# Substitutions in an antibody Fv against a Spy/CpxP chaperone

The target was a Spy/CpxP family protein refolding chaperone from Rivihabitans pingtungensis, or possibly one domain of it. All structures and binding outcomes here were predictions, untested by experiment.

Target sequence: MGHHAMMDPAKVDARLDKLKTDLKLTSAQQGAWQRYAGFVREQAKQHREQFDKMREQTPPAHAPERLERMSEHMQLRMKSLEAMKEETRRFYDGLSESQKATFDQAMPQPRQGKRG

Starting Fv: VH: EVQLQESGPSLVKPSQTLSLTCSVTGDSITRDTWSWIRKFPGNKLEYMGYINYKGSTYYHPSLKSRISITRDTSKNQHYLQLSSVTTEDTATYYCANLSKGYWGEGTLVTVSA VL: DIVLTQSPATLSVTPGDSVSLSCRASQSVISFLHWYQQKSHESPRLLIKYAMLLMSGIPSRFSGSGSGTDFTLSINSVETEDFGMYFCQQDLVEPYTFGGGTKLEIK

Backbone model:
């Protein structure tokens, strides 16, 4: 699945619902889950809105300005990734070892080729 | 539990250098970005700058010629130096980790002849 | 620099009232907007991260909403310990900036 499918609100909700069920969270963990899931939904919404905005804008006419726009977009993506790392770590650290294994299996992994 | 504590002189004369220490316990200063913020009389907050996990710094442009932020990772401390102070630099100085919401207790520094 | 404009500057209320505090950014900060409380003689206390995420240990009567340029901190049924200063802060674009604050005071 590409990034666009991950931004679909219905698909994000379905993946979160499945993960919640699979984790078998205790009552003490429910607050941490609500925080994590809310963050994931908001990040997906923001990413979709930014993607849609970029698709609807006319590209800058000149190459230096196109590179500047690309650089700005990459900086926003890096900020979002840093926030995702922070919130994922916060939630993950409160999980049991079996729940961590379940979490690890539920997260998509990019395909990895052999590295030279 | 993470604690941050500012220390240094509470009174500094104009034209001198203000030097403050932030001591961090319960977390390592090598794993995140650590900031200095000041609060002026009248409740105005100003972000002064940071030192990140690699030891690279960022300074607010209005302070760039006068500010230095450094660290000693073996002591788990980071430091603020602000040179050529004036009475306009009178403020409560905080060290903070803004990403996690940790703040020191703050230290009032008065610049007065 | 991104200017954060908070309104109102002062909000006088009776305990039990529900209130909303506004923060408007001069350009989009997406959701990189955070809310702090600062009571007299205390350090700022992070209430809400990323516009809407309530920090651990913060009462559920606090909530945040908004994205882009317009953000709101809501307190449902204000309690006496809630009086003090409230600041918004953005960390998307350097220099990071704070709003001018809203003083929540007893009527």
């Amino acid at each position: 699945m590409g990034h666009h499918a991950m931004m679909d609100p219905a698909k994000v909700d379905a993946r979160l619902d499945k993960l919640k069920t699979d984790l078998k969270l205790t009552s003490a963990q429910q607050g941490a889950w609500q925080r994590y899931a809310g963050f994931v939904r908001e990040q997906a919404k923001q990413h979709r809105e930014q993607f849609d905005k970029m698709r609807e804008q006319t590209p800058p006419a000149h190459a230096p300005e196109r590179l500047e726009r690309m650089s700005e977009h990459m900086q926003l993506r890096m900020k979002s990734l840093e926030a995702m790392k922070e919130e994922t770590r916060r939630f993950y650290d409160g999980l049991s070892e079996s729940q961590k294994a379940t979490f690890d299996q539920a997260m998509p992994q990019p395909r990895q080729g052999k590295r030279g | 539990e993470v604690q941050l504590q500012e220390s240094g002189p509470s009174l500094v004369k104009p034209s001198q250098t203000l030097s403050l220490t932030c001591s961090v316990t319960g977390d390592s200063i090598t794993r995140d970005t650590w900031s200095w913020i000041r609060k002026f009389p009248g409740n105005k907050l100003e972000y002064m700058g940071y030192i990140n996990y690699k030891g690279s710094t960022y300074y607010h442009p209005s302070l760039k010629s006068r500010i230095s932020i450094t660290r000693d990772t073996s002591k788990n401390q980071h430091y603020l130096q602000l040179s050529s102070v004036t009475t306009e630099d009178t403020a409560t100085y905080y060290c903070a980790n803004l990403s996690k919401g940790y703040w020191g207790e703050g230290t009032l520094v008065t610049v007065s002849a | 620099d991104i200017v954060l404009t908070q309104s109102p500057a002062t909000l006088s209320v009776t305990p039990g009232d529900s209130v909303s505090l506004s923060c408007r950014a001069s350009q989009s900060v997406i959701s990189f907007l955070h809310w702090y409380q600062q009571k007299s003689h205390e350090s700022p206390r992070l209430l809400i991260k990323y516009a809407m995420l309530l920090m651990s240990g913060i009462p559920s009567r606090f909530s945040g909403s908004g994205s882009g340029t317009d953000f709101t901190l809501s307190i449902n049924s204000v309690e006496t310990e809630d009086f003090g200063m409230y600041f918004c802060q953005q960390d998307l674009v350097e220099p990071y900036t704070f709003g001018g604050g809203t003083k929540l005071e007893i009527k």

Binder residues are marked HC (heavy chain) or LC (light chain), and unmarked residues belong to the target. Numbering is sequential along each chain and follows no antibody scheme.

The starting design met a helical face of the target through its light chain. In CDR-L1, LC Ile30 lay against Gln46 and Gln50, and LC Phe32 against Lys79. In CDR-L2, LC Tyr50 covered Phe39, Ala83 and Glu87 and hydrogen-bonded to Glu86, while LC Met52 and LC Leu53 added packing nearby. In CDR-L3, LC Asp91 made a backbone hydrogen bond with Lys79, and LC Leu92 rested on Leu76 and Lys79.

## 1. LC Met55Glu

Against the target, the LC Met55Glu form was predicted to perform better than the starting design. The CDR-L2 methionine had only grazed Arg35 and Arg90, whereas glutamate formed salt bridges with both. A negative charge beside these arginines was the likely source of the gain. Elsewhere, HC Ser99 settled against Glu86 and LC Met52 left Gly38. This mutant became the parent sequence, the base for further substitutions.

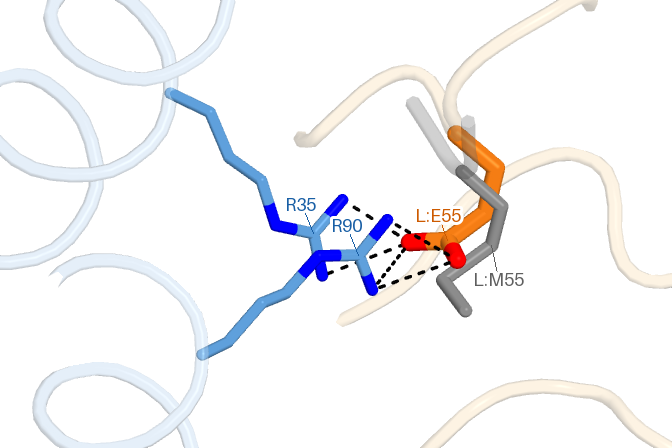
LC Met55Glu beside Arg35 and Arg90, with the old side chain gray, the new one orange and target residues blue. These views use one predicted model apiece and draw its polar contacts as dashes; the description keeps to bonds found in a majority of the models.

## 2. LC Ser31Leu + Met52Ala + Asp91Ser + Leu92Asn

These substitutions made the Fv a far looser predicted binder than the parent sequence. No reliable pose emerged, so only the old contacts offered clues. LC Ser31 had scarcely met the target, but LC Met52 had leaned on Glu42, LC Asp91 had bonded to Lys79, and LC Leu92 had covered Leu76 and Lys79. Lost nonpolar packing may have mattered, though no single substitution could be blamed.

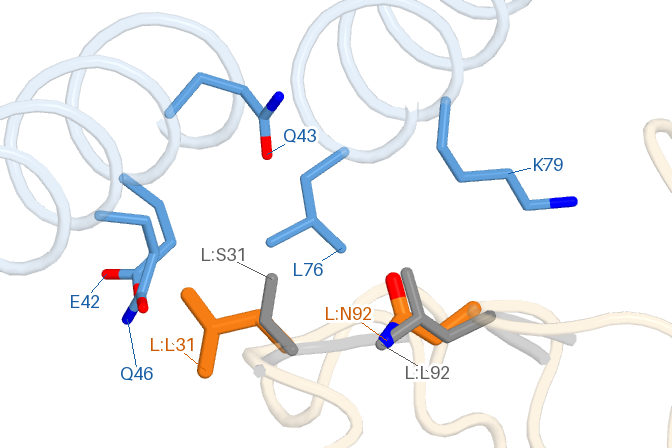
LC Leu92Asn and LC Ser31Leu laid onto the earlier pose, with Glu42, Gln43, Gln46, Leu76 and Lys79.

## 3. LC Tyr50Lys

Here LC Tyr50Lys sharply lowered predicted binding. The tyrosine had spread across Phe39, Ala83 and Glu87 and bonded to Glu86, while the lysine mutant could not be placed with confidence. Despite the nearby glutamates, this patch seemed to need a broad ring more than a flexible cation.

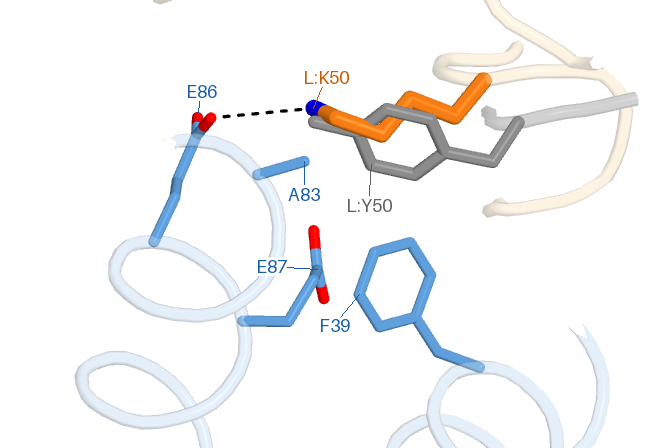
LC Tyr50Lys with Phe39, Ala83, Glu86 and Glu87.

## 4. LC Ser31Met + Phe32Tyr

Next came LC Ser31Met + Phe32Tyr, which improved modelled binding. Where serine had hardly reached the target, methionine extended along Phe39, Glu42, Gln43 and Gln46. Tyrosine kept the ring on Lys79 and exchanged the Ala83 contact for packing and a hydrogen bond with His47. Lys79 also gained a salt bridge to LC Asp91 and lost a hydrogen bond to LC Tyr96. Either substitution could have helped, and both entered the parent sequence.

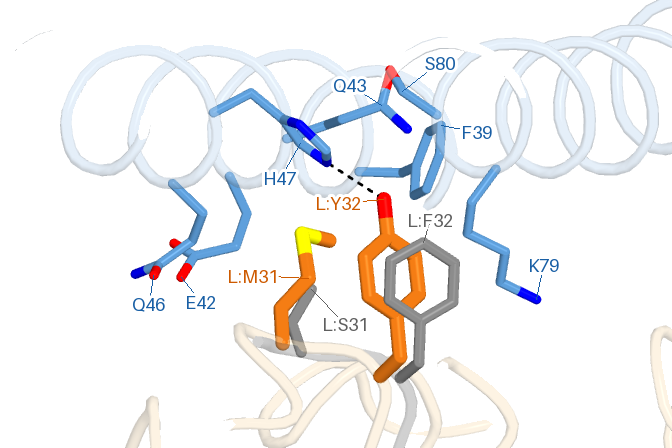
LC Ser31Met + Phe32Tyr among Phe39, Glu42, Gln43, Gln46, His47 and Lys79.

## 5. LC Met31Leu + Tyr32Phe + Met52Lys + Glu55His

The prediction placed this combination far below the parent sequence. LC Leu31 missed Phe39, LC Phe32 lost His47, and LC His55 gave up the salt bridges to Arg35 and Arg90. The bridge between LC Asp91 and Lys79 also went. Gains, including a salt bridge from LC Lys52 to Glu42, apparently could not offset these losses.

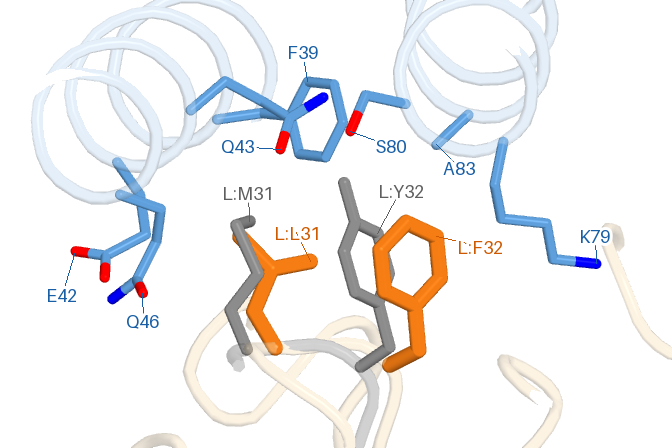
LC Met31Leu + Tyr32Phe with Phe39, Glu42, Gln43, Gln46, Lys79 and Ala83.

## 6. LC Tyr32Gly

The binder was altered by LC Tyr32Gly, and its predicted grip was greatly loosened. No dependable pose remained. Glycine removed the side chain that had engaged His47 and Lys79, and may also have made CDR-L1 more flexible.

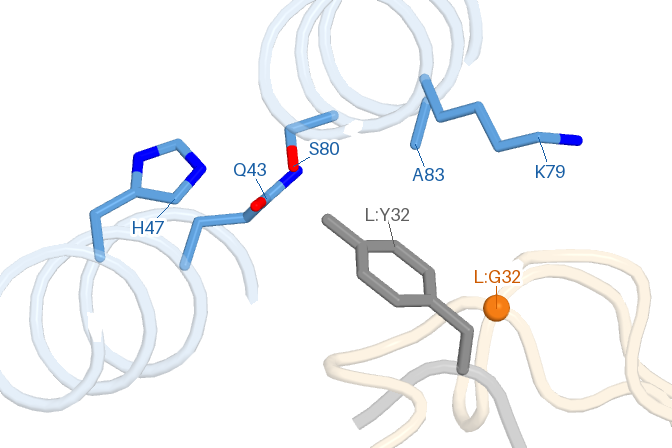
LC Tyr32Gly with Gln43, His47, Lys79, Ser80 and Ala83.

## 7. LC Tyr32Arg + Asp91Asn

The LC Tyr32Arg + Asp91Asn form was computed to perform far worse than the parent sequence. Its placement was uncertain. Arginine replaced the ring beside His47 and Lys79 with a positive charge, while asparagine removed the acid that had paired with Lys79. Repulsion from that lysine was plausible, but the effects could not be separated.

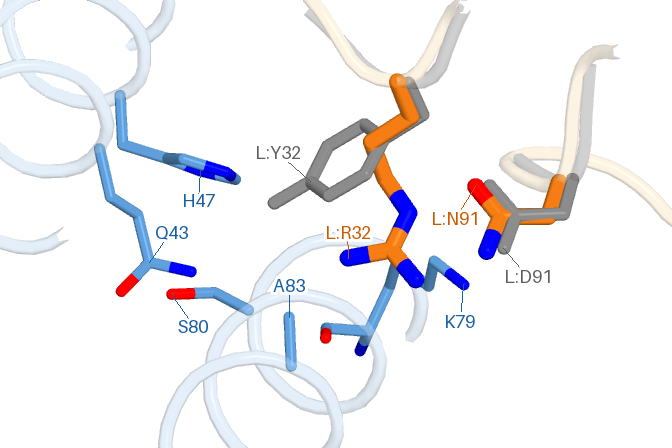
LC Tyr32Arg + Asp91Asn laid onto the earlier pose, near Gln43, His47 and Lys79.

## 8. LC Met52Lys + Leu54Ser + Leu92Val + Val93Lys

Together these substitutions made a tighter predicted binder than the parent sequence. LC Lys52 kept methionine's packing on Glu42 and added a salt bridge to it, although it also approached the like-charged Lys45. LC Ser54 only brushed Arg35, as leucine had, LC Val92 drew back from Lys79, and LC position 93 had no lasting contact before or after. Framework residue LC Ser67 gained a hydrogen bond to Gln46. The new charge pair was a plausible contributor but was never tested alone. All four substitutions were carried forward.

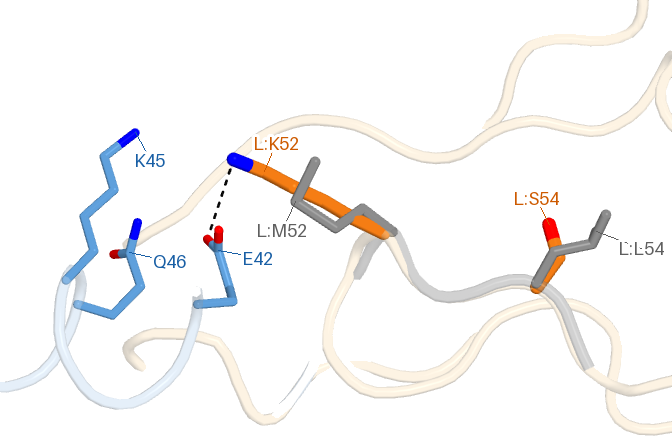
LC Met52Lys + Leu54Ser with Glu42, Lys45 and Gln46.

## 9. LC Ser28Asn + Tyr32Pro

Here LC Ser28Asn + Tyr32Pro steeply lowered computed binding. No convincing complex formed. LC Ser28 had only skimmed Gln50, whereas LC Tyr32 had bonded to Gln43 and His47 and rested on Lys79. Proline, which removed that ring and constrains the backbone, was the likelier cause, though it was not isolated.

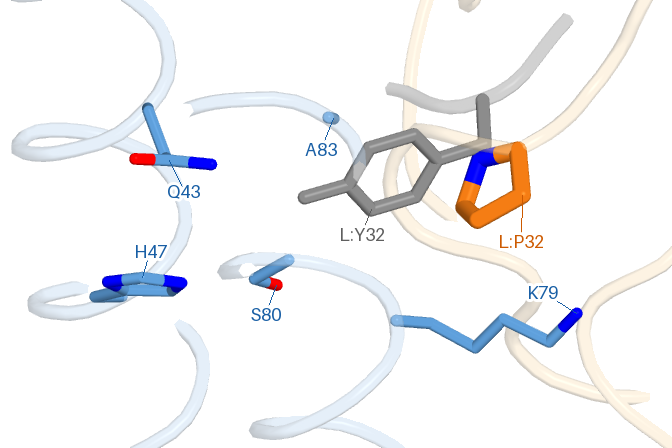
LC Tyr32Pro near Gln43, His47 and Lys79.

## 10. LC Tyr50Trp

Next was LC Tyr50Trp, which left predicted binding about the same. Tryptophan preserved the packing on Phe39, Ala83 and Glu87, along with the hydrogen bond that tyrosine by now made to Glu87. It also reached Glu86, without evident benefit. Either ring seemed to suit the patch, and the parent sequence kept tyrosine.

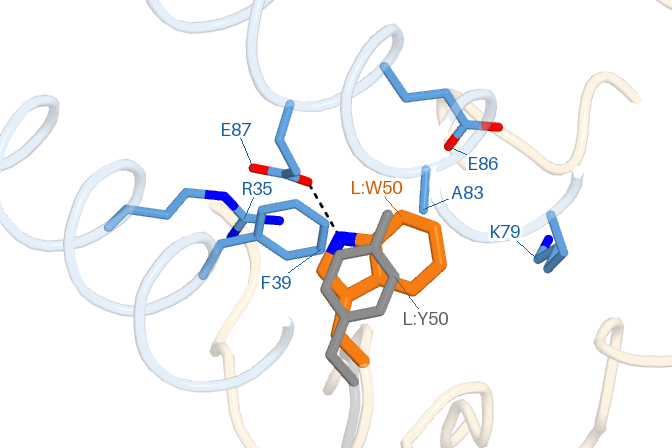
LC Tyr50Trp with Phe39, Ala83, Glu86 and Glu87.

## 11. LC Met31Ser

Modelling placed the reversion LC Met31Ser far below the parent sequence. Serine held Gln46 but fell short of Phe39, Glu42 and Gln43. Its neighbours suffered too, as LC Ile30 left Gln50 and LC Tyr32 lost His47. This isolated the value of methionine and suggested that it also positioned the surrounding loop.

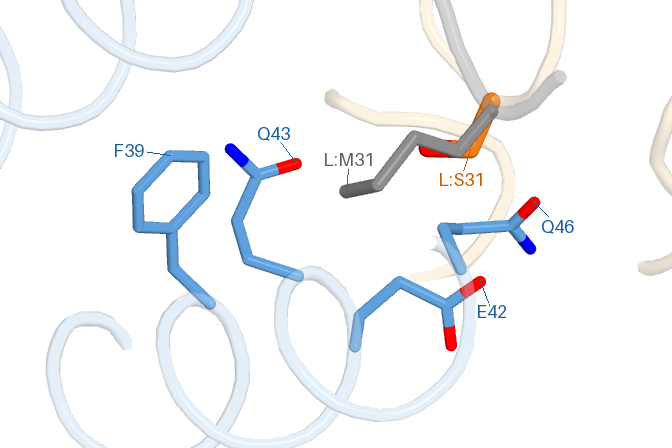
LC Met31Ser with Phe39, Glu42, Gln43 and Gln46.

## 12. LC Ser54Tyr

The binder received LC Ser54Tyr, and its expected grip stayed much as it was. A faint contact with Arg35 became a backbone hydrogen bond, which leucine had also made in the starting design. The side chain here probably mattered little, and serine was retained.

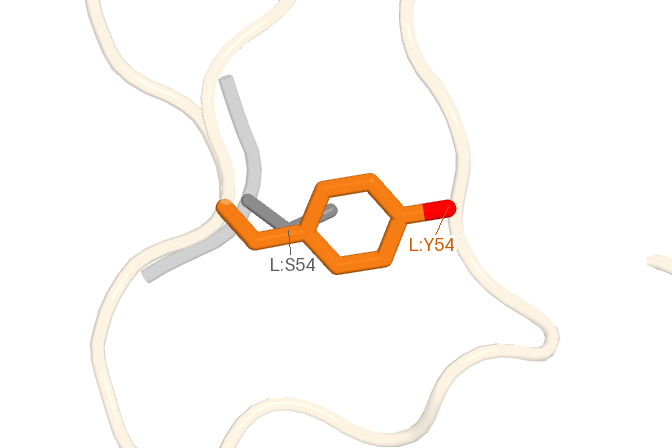
LC Ser54Tyr, with no target residue close enough to be drawn.

## 13. LC Tyr32His + Tyr50Met + Lys52Tyr + Ser54Glu

Against the target, this form was predicted to perform far worse than the parent sequence. LC His32 kept Lys79 but lost Gln43 and His47, and LC Met50 let go of Glu87. LC Tyr52 traded the Glu42 salt bridge for hydrogen bonds to the backbone of Gly38 and Phe39. LC Glu54 made a backbone bond with Arg35, but LC Glu55 lost its arginine bridges. The combined losses presumably outweighed the gains, which included a salt bridge from LC Lys49 to Glu87.

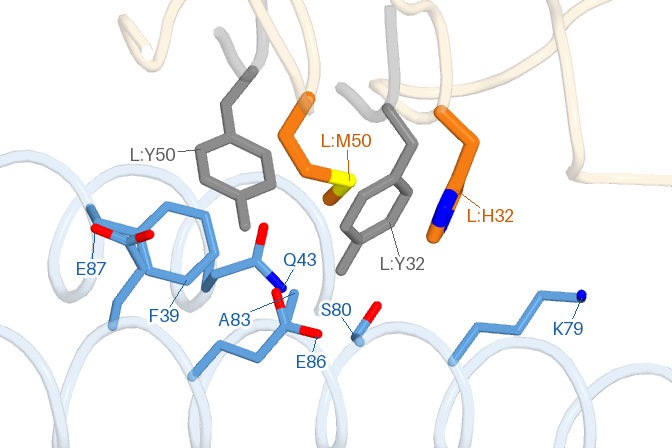
LC Tyr32His + Tyr50Met with Phe39, Gln43, Lys79, Ala83 and Glu87.

## 14. LC Tyr32Phe

Then came LC Tyr32Phe, which worsened modelled binding. The ring still lay on Lys79, but the hydrogen bonds to Gln43 and His47 disappeared, as did the packing on His47. Since only the hydroxyl had been removed, it appeared to anchor the ring toward these polar residues. The drop was milder than with glycine, suggesting that the ring contributed too.

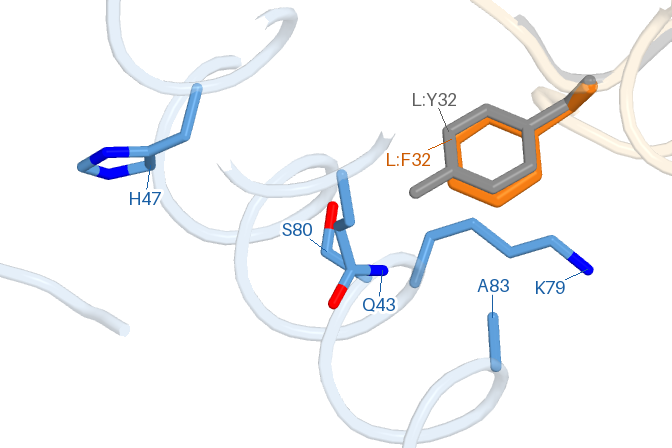
LC Tyr32Phe beside Gln43, His47 and Lys79.

## 15. LC Met31Lys

The calculation put LC Met31Lys far below the parent sequence. Lysine hydrogen-bonded to Gln43 but lost methionine's packing. As with serine, LC Ile30 slipped from Gln50 and LC Tyr32 from His47. Length alone seemed insufficient, perhaps because a charged tip was costly to bury near Phe39.

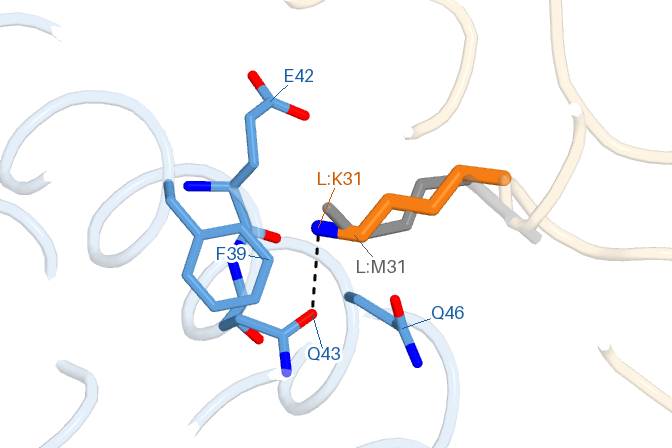
LC Met31Lys with Phe39, Glu42, Gln43 and Gln46.

## 16. HC Ser99Leu + LC Met31Ile + LC Tyr32Phe + LC Val92Leu

These substitutions greatly loosened the predicted grip. In CDR-H3, HC Leu99 met Glu86 as serine had, and LC Leu92 remained marginal beside Leu76 and Lys79. The branched LC Ile31 missed Phe39 and Gln43, while LC Phe32 kept only Lys79. LC Ile30 and LC Lys52 lost packing on Gln50 and Glu42 respectively, and LC Ser67 lost its bond to Gln46. Earlier single mutants pointed to the CDR-L1 changes as the probable cause.

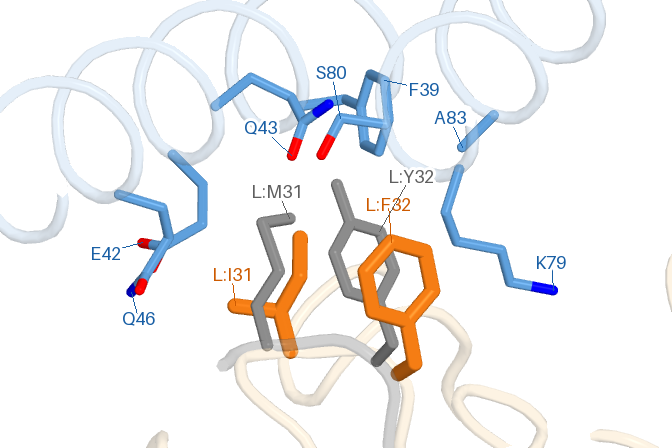
LC Met31Ile + Tyr32Phe with Phe39, Glu42, Gln43, Gln46 and Lys79.

## The final design and what the target favored

Mutant 8 was the best overall, with a confidently modelled interface and far better predicted binding than the start. It carried LC Ser31Met + Phe32Tyr + Met52Lys + Leu54Ser + Met55Glu + Leu92Val + Val93Lys.

Final Fv: VH: EVQLQESGPSLVKPSQTLSLTCSVTGDSITRDTWSWIRKFPGNKLEYMGYINYKGSTYYHPSLKSRISITRDTSKNQHYLQLSSVTTEDTATYYCANLSKGYWGEGTLVTVSA VL: DIVLTQSPATLSVTPGDSVSLSCRASQSVIMYLHWYQQKSHESPRLLIKYAKLSESGIPSRFSGSGSGTDFTLSINSVETEDFGMYFCQQDVKEPYTFGGGTKLEIK

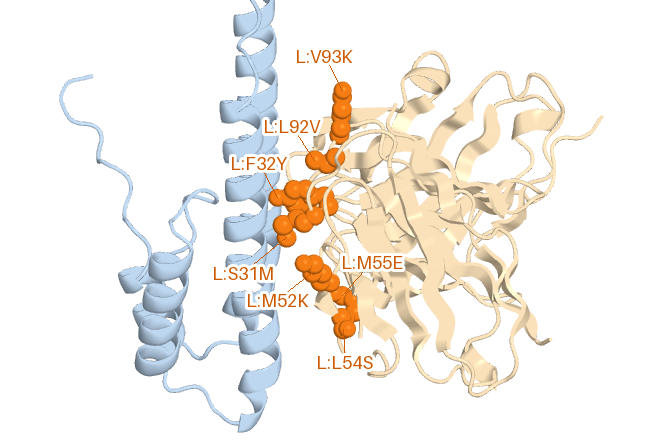
The final complex, with the target pale blue, the binder pale orange and side chains that differ from the start as orange spheres.

The predictions favored an interface carried by CDR-L1 and CDR-L2. LC position 31 did best with long, unbranched, nonpolar methionine reaching Phe39. LC position 32 called for tyrosine, with its ring on Lys79 and hydrogen bonds to Gln43 and His47. LC position 50 suited an aromatic hydrogen-bond donor, either tyrosine or tryptophan.

Around this core, the predictions favored complementary charges, most clearly LC Glu55 against Arg35 and Arg90. LC Lys52 with Glu42 and LC Asp91 with Lys79 fitted that pattern, though neither was isolated, and LC position 54 appeared tolerant. The models argued against short, branched or positively charged residues at LC position 31, and against giving up the ring or hydroxyl at LC position 32, the ring at LC position 50 or the acid at LC position 55.